Exploring a helical minibinder against FliT, mutation by mutation

A phenylalanine in a loop between helices marks one end of the binding site on FliT, a flagellar protein from Alphaproteobacteria. The rest of the site is mostly helical, and the 82-residue starting binder lay across it with two helices of its own. All structures and binding effects described here were predicted by computer, and none was measured in a laboratory.

Target sequence: METILHYIQELQRMADDLAGGVSDVTRYEEECESFFARLEEIVGDNFPAQASFLEARLTGARANMAYLLRQQGDMERHQSLVKRGLDGIYQSLKNPPLQVEADDGEGDYTY

Starting binder: MEKVKKMKKKLKKAKDEFLEITNDIIELLKERYKNANDKEKEEVKQIALEALYQSYLYVQLLKLMRKRIIKEEKKEEEEEEQ

In silico complex, binder last:
């Protein structure tokens, strides 16, 4: 848990640097690649039973971001998507869904 | 110059929003994890990993915004020399 929070804080520091007028973005490209390797390590250490699924999802996210970085004309759409991603996480933490009854694993009429 | 100044304003605003919401998320994650049983701790860890993924994507956006500012600054310098 603390390892995950530490990496979010590292990303906060990178964000502050990027906005503060850093002239060498190449350094941050290399740090982002290194950060991807750390994400894979976090998955393996914290979610071993789900590792293959989460690693595939991580690889997909990285590929999608590489695609978005090559496209220069759609910045506002990209900004909206990443903001909604964080807003959704914030809302789910602030207003956790009510736990449906434990026996209610049948949320659907499959009978 | 005016275009670059607007781009820098947008980047700074996006960064401020990122720091604000990720600070809130970090605090909520800590609170939920502290009070969680073993099953709930695994659920909080998954949410934390999602937060890390989305934070990574956001920083990549900020990096793109910075690259565009640098490119626009170079364009203005070249036009000034011509």
């Amino acid at each position: 848990m603390e390892t995950i929070l530490h990496y979010i804080q590292e990303l906060q520091r990178m964000a502050d640097d990027l906005a503060g007028g850093v002239s060498d973005v190449t350094r941050y490209e290399e740090e982002c690649e290194s950060f991807f390797a750390r994400l894979e390590e976090i998955v393996g250490d914290n979610f071993p039973a789900q590792a293959s699924f989460l690693e595939a999802r991580l690889t997909g996210a990285r590929a999608n971001m590489a695609y978005l970085l090559r496209q220069q004309g759609d910045m506002e759409r990209h900004q909206s998507l990443v903001k909604r991603g964080l807003d959704g996480i914030y809302q789910s933490l602030k207003n956790p869904p009510l736990q449906v009854e434990a026996d209610d694993g049948e949320g659907d009429y499959t009978y | 110059m005016e275009k670059v100044k607007k781009m820098k304003k947008k980047l700074k605003k996006a960064k401020d929003e990122f720091l604000e919401i990720t600070n809130d998320i970090i605090e909520l994650l800590k609170e939920r994890y502290k009070n969680a049983n073993d099953k709930e701790k695994e659920e909080v860890k998954q949410i934390a990993l999602e937060a890390l993924y989305q934070s990574y994507l956001y920083v990549q956006l900020l990096k793109l915004m910075r690259k565009r500012i640098i490119k626009e600054e170079k364009k203005e310098e070249e036009e000034e020399e011509q």

Each variant was built on the running best and compared with it. Mutated positions belong to the binder, and the residues they touch belong to the target.

The first variant carried L49F in the second helix, where leucine packed against the target's V43, L54 and that loop phenylalanine, F47. Predicted binding was improved, and L49F was carried forward. The new ring kept V43 and F47 and exchanged L54 for I42. A larger, flat side chain probably filled this nonpolar corner better.

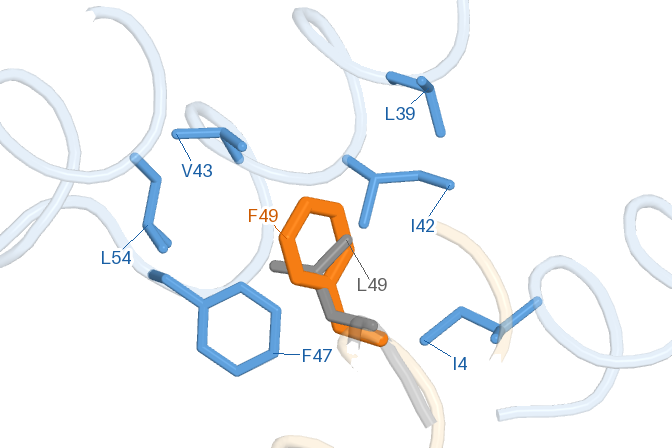
L49F near target I42, V43, F47 and L54, with the old side chain gray, the new one orange and target residues blue. Dashes in these pictures mark polar contacts in a single prediction; the discussion ignores those that don't recur across predictions.

Y56F removed the hydroxyl from a tyrosine lying against the target's L11, C32, F35 and L39. This left predicted binding unchanged, and tyrosine stayed. Phenylalanine held the same neighbors and added F36, suggesting that the ring mattered more than its hydroxyl.

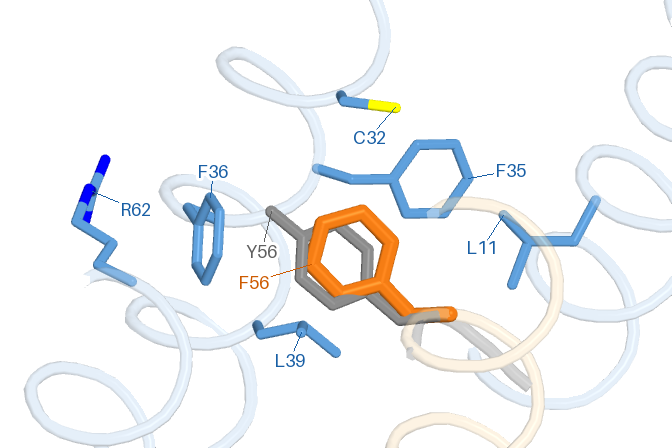
Y56F among target L11, C32, F35, F36 and L39.

K45T shortened a lysine that touched the target's M1 and F47 and hydrogen-bonded to N46. Predicted binding held steady, so the mutation was not kept. Threonine touched only F47. The hydrogen bond may have been worth little, as is common where water can take its place.

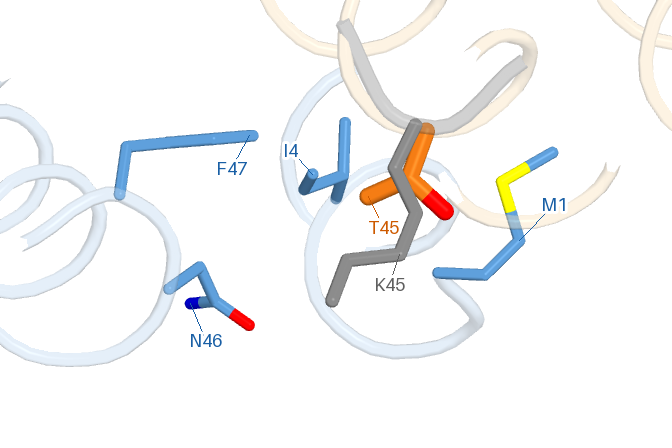
K45T with target M1, N46 and F47.

I25L, L29M and A51Y came together. I25 had rested on the target's L86, I89 and Y90, L29 on M1, L5 and L93, and A51 on I89. Predicted binding was reduced, and the variant was dropped. L25 traded L86 for L93, M29 kept the same partners, and Y51 extended to I8 and L86. A tyrosine may have crowded a space suited to alanine, though no single mutation could be blamed.

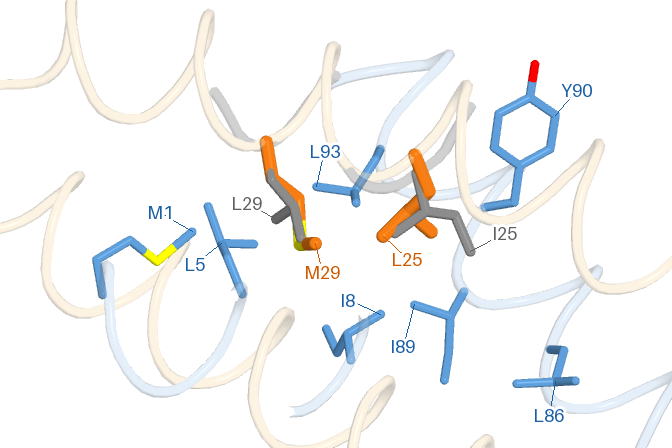
I25L and L29M with target M1, L5, L86, I89, Y90 and L93.

The next variant combined E50D, A51R and Q60H. E50 formed a salt bridge with the target's R57, A51 touched I89, and Q60 lay against C32 and M65. Predicted binding was greatly reduced, and all three were discarded. The shorter D50 lost the salt bridge, H60 retained only M65, and R51 lay among I8, L86 and I89. A charge in such nonpolar surroundings is usually costly, but the other changes could also have contributed.

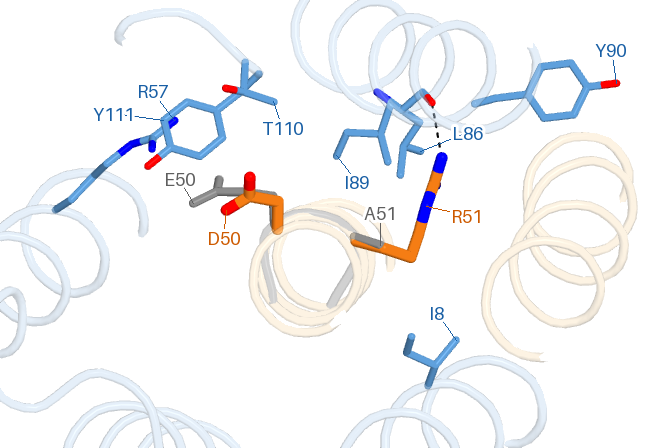
A51R and E50D with target I8, R57, L86 and I89.

R68K exchanged one basic residue for another at a position touching the target's M75. With predicted binding unchanged, arginine remained. Lysine also rested on M75, a contact that the hydrocarbon stem of either residue could presumably supply.

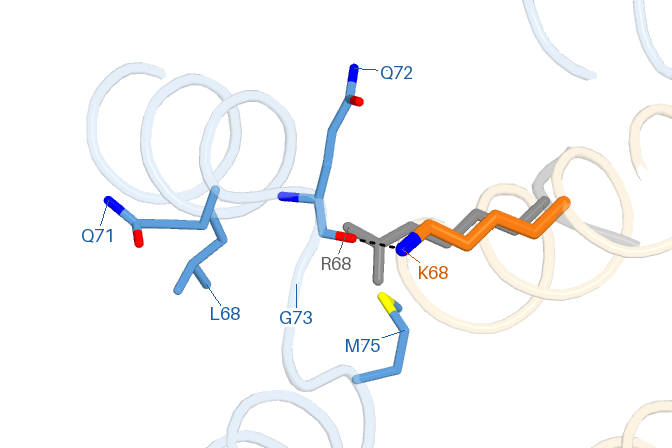
R68K near target Q72, G73 and M75.

F18Q replaced a first-helix ring that lay on the target's L11, Q12, A15 and L86. Predicted binding stayed about level, and the running best stood. Glutamine only grazed L11 and A15, while the binder's T22 picked up L86. That may have compensated, or the ring may have contributed less than its contacts suggested.

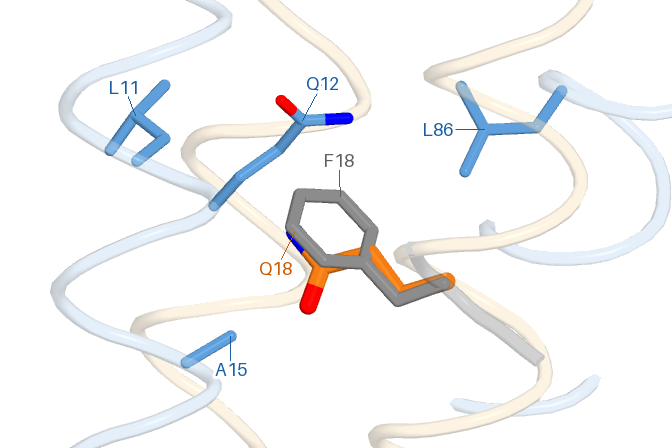
F18Q with target L11, Q12, A15 and L86.

Y53H put a smaller ring in place of a tyrosine touching the target's R57, L58 and A61. Predicted binding was unaffected, and the mutation was set aside. Histidine touched only L58, so the tyrosine's longer reach appeared dispensable.

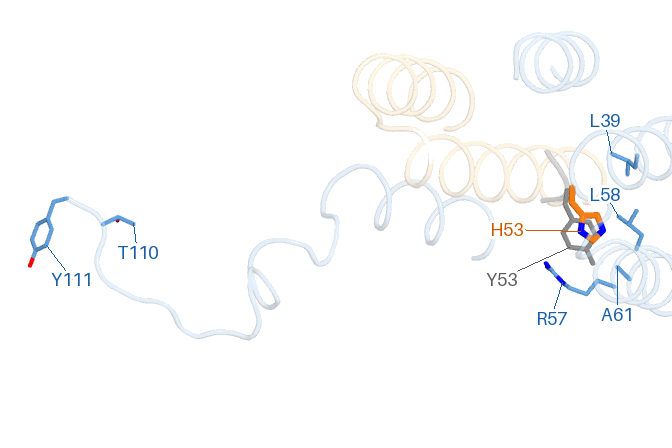
Y53H near target R57, L58 and A61.

L29G, A48L and R66M followed as a group. L29 covered the target's M1, L5 and L93, A48 touched M1 and I4, and R66 lay along L18, G21, V22 and V25, hydrogen-bonding to the L18 backbone. Overall, predicted binding was unchanged, and none was adopted. G29 just brushed L93, and M66 kept L18 and V22 without the hydrogen bond. L48 touched M1 and L5, perhaps filling some of the space vacated at position 29.

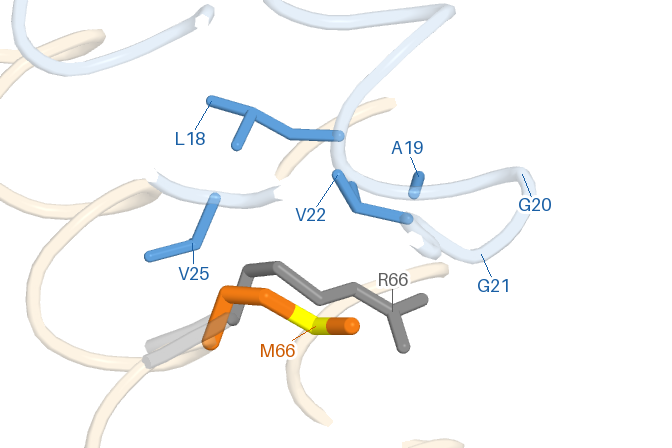
R66M with target L18, G21, V22 and V25.

L61I moved the branch point of a side chain packed against the target's M75 and Q79. Predicted binding was improved, and I61 joined F49 in the running best. Isoleucine lay against H78 and Q79, while the binder's Y58 gained contact with Q79 and its M65 with M75. Since leucine and isoleucine are the same size, a better-fitting shape was the likely reason.

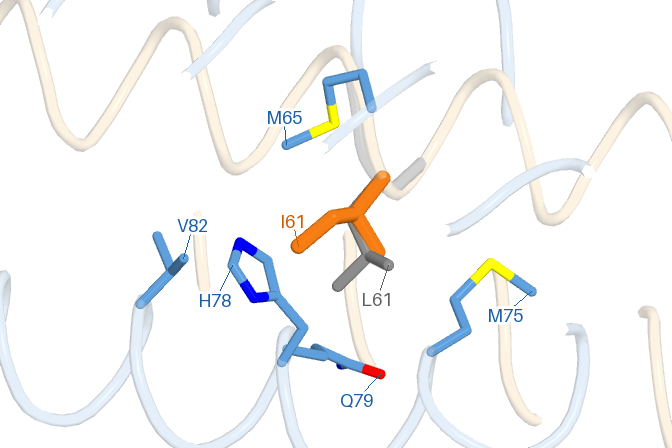
L61I with target M75, H78, Q79 and V82.

R66K altered an arginine that now hydrogen-bonded to the backbone of the target's L18 and A19 and touched the stretch through V25. Predicted binding was essentially the same, and arginine was retained. Lysine bonded to the backbone of G20 and V22 instead. Backbone carbonyls at the end of a helix can probably accommodate either donor.

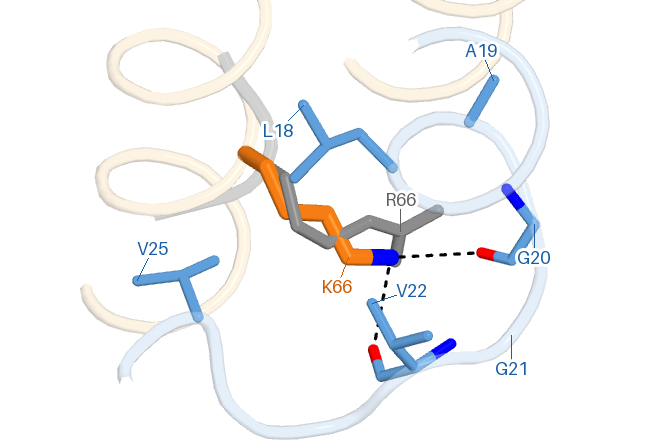
R66K with target L18, A19, G20, V22 and V25.

Q46M, Y53V and L64E were introduced together. Q46 touched the target's F47, Y53 lay on R57, L58 and A61, and L64 met L68, L69 and M75. The combination improved predicted binding and became the running best. M46 added L54 to F47, V53 kept only L58, and E64 stayed against L69 and M75. In the first helix, the binder's K10 gained contact with the target's E76, and its E17 a hydrogen bond to Q79. Methionine plausibly suited the nonpolar patch, but the gain could not be assigned to one mutation.

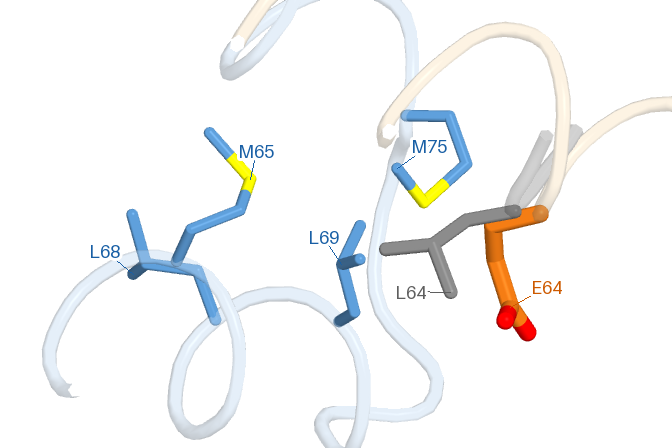
L64E with target L68, L69 and M75.

L52I changed a leucine surrounded by the target's I4, Y7, I8, F35 and L39. Predicted binding was reduced, so leucine stayed. Isoleucine touched all the same residues, and its contacts alone did not explain the loss. Branching closer to the backbone may have fitted this pocket, or the binder's helix, less comfortably.

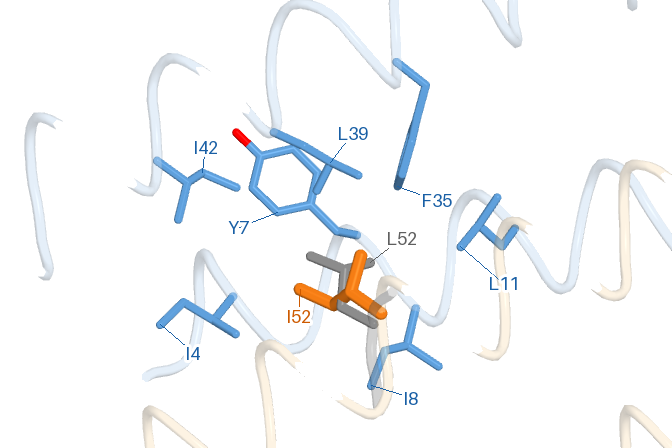
L52I among target I4, Y7, I8, F35 and L39.

Another variant combined I61L, R66Q and K67I. By then I61 touched the target's M65, M75, H78, Q79 and V82, R66 bonded to the L18 and A19 backbone, and K67 lay on V25 and formed a salt bridge with E29. These mutations reduced predicted binding and were not kept. L61 lost M65 and V82, Q66 bonded to the V22 backbone, and I67 kept V25 without the salt bridge. Undoing the earlier gain at position 61 probably contributed, as may the lost charge pair.

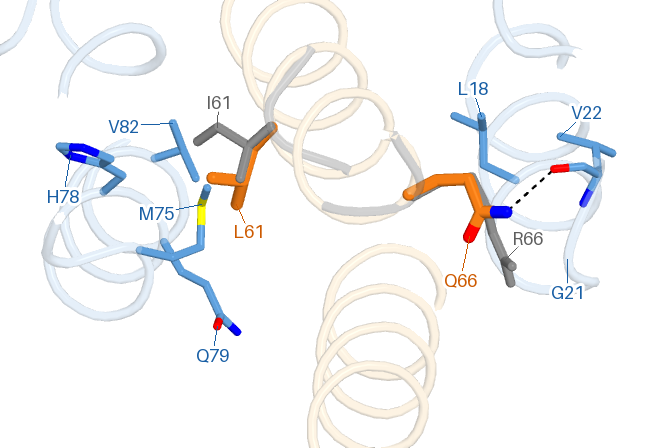
I61L and R66Q with target L18, G21, V22, M75, H78, Q79 and V82.

K15H, F18I and I25T all fell in the first helix. K15 lay on the target's A15 and A19 and formed a salt bridge with D16, F18 touched L11, Q12, A15 and L86, and I25 rested on L86, I89 and Y90. Predicted binding was reduced, leaving the running best in place. H15 made a hydrogen bond to D16 instead, I18 touched only K83, and T25 scarcely reached its neighbors. Because F18Q had been tolerated, the lost salt bridge and thinner packing at position 25 were likelier causes, though neither was isolated.

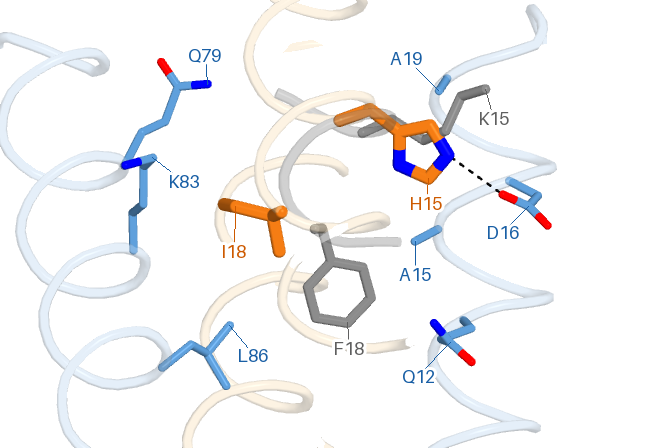
K15H and F18I with target Q12, A15, D16, A19, K83 and L86.

R66K was then tried on the updated running best, where arginine still bonded to the target's L18 and A19 backbone. Predicted binding was again unchanged, and arginine stayed. Lysine once more found the G20 and V22 backbone, consistent with a loop that accepts several arrangements.

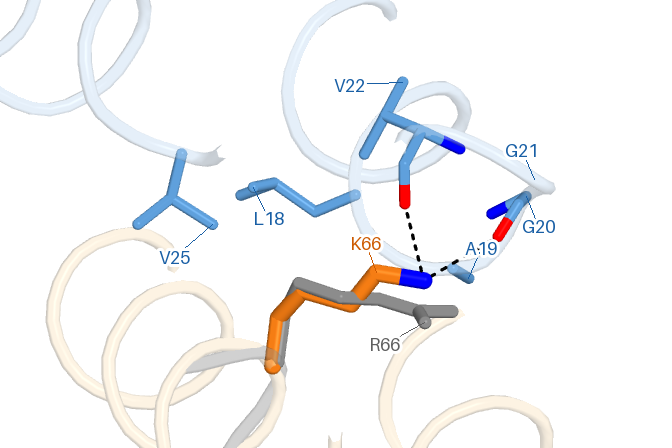
R66K beside target L18, A19, G20 and V22.

V59S placed a small polar residue where valine touched the target's L11 and M14. There was no clear change in predicted binding, and valine remained. Serine made only glancing contact with L11, M14, L18 and C32, so the valine's packing seemed to add little.

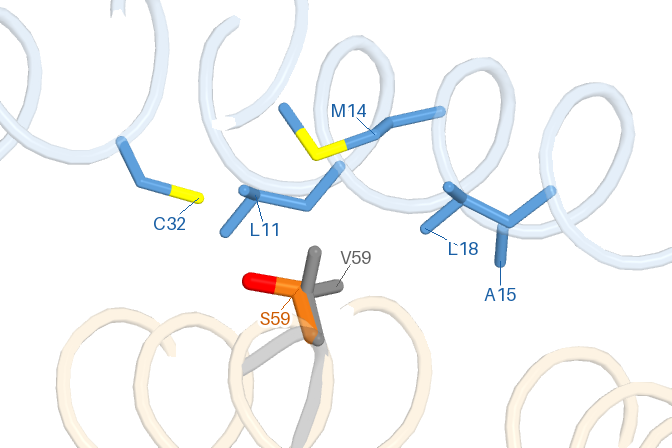
V59S with target L11, M14, L18 and C32.

R32H replaced an arginine that touched the target's P96 and hydrogen-bonded to the L93 backbone. Predicted binding remained level, and the mutation was not adopted. Histidine preserved that bond and packed against L93 instead of P96, which may explain the even exchange.

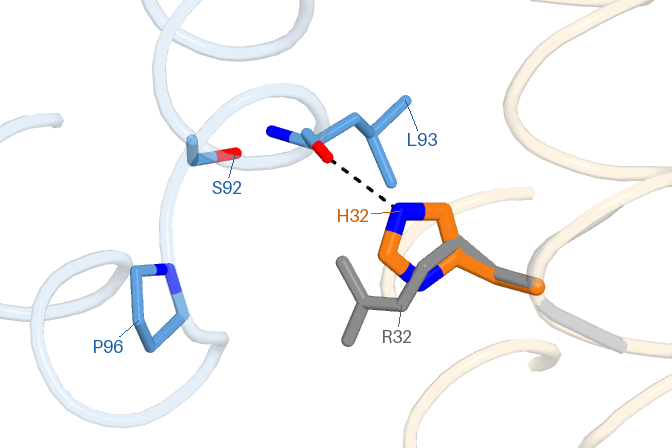
R32H near target S92, L93 and P96.

K10F, V44T and R66Q were applied together. K10 formed a salt bridge with the target's E76, V44 grazed M1, and R66 bonded to the L18 and A19 backbone. Predicted binding was unchanged, and the running best was kept. F10 lay on E76 and Q79, T44 packed on M1, and Q66 bonded to the V22 backbone. New packing may have offset the lost salt bridge.

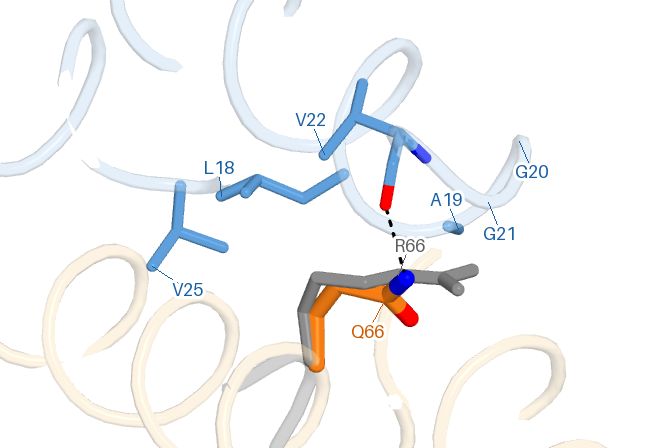
R66Q with target L18, A19, G21, V22 and V25.

The best design overall carried Q46M, L49F, Y53V, L61I and L64E. Its predicted binding was greatly improved over the start, and its interface was modelled with confidence.

Final binder: MEKVKKMKKKLKKAKDEFLEITNDIIELLKERYKNANDKEKEEVKMIAFEALVQSYLYVQILKEMRKRIIKEEKKEEEEEEQ

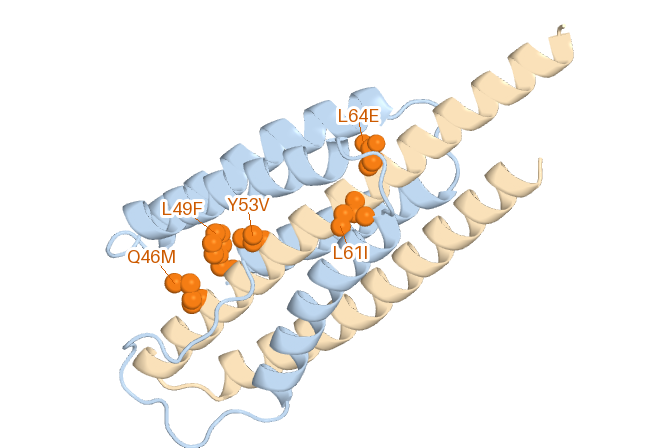
The final complex, with the target pale blue, the binder pale orange and side chains that differ from the start as orange spheres.

Against this target, the predictions favored well-fitted nonpolar side chains on the binder's second helix. The clearest preferences were phenylalanine at 49 against the target's I42, V43 and F47, leucine at 52 in the pocket lined by I4, Y7, I8, F35 and L39, and isoleucine at 61 near H78, Q79 and V82. Either phenylalanine or tyrosine served at 56, and M46, V53 and E64 were favored as a set. Binder positions 18, 32, 45, 59, 66 and 68 tolerated the substitutions tried.

The predictions argued against isoleucine at 52. Less certainly, since the evidence came from combined mutations, they also argued against bulk or charge at 51, a small polar residue at 25, and giving up the salt bridges from binder positions 15 and 67 to the target's D16 and E29.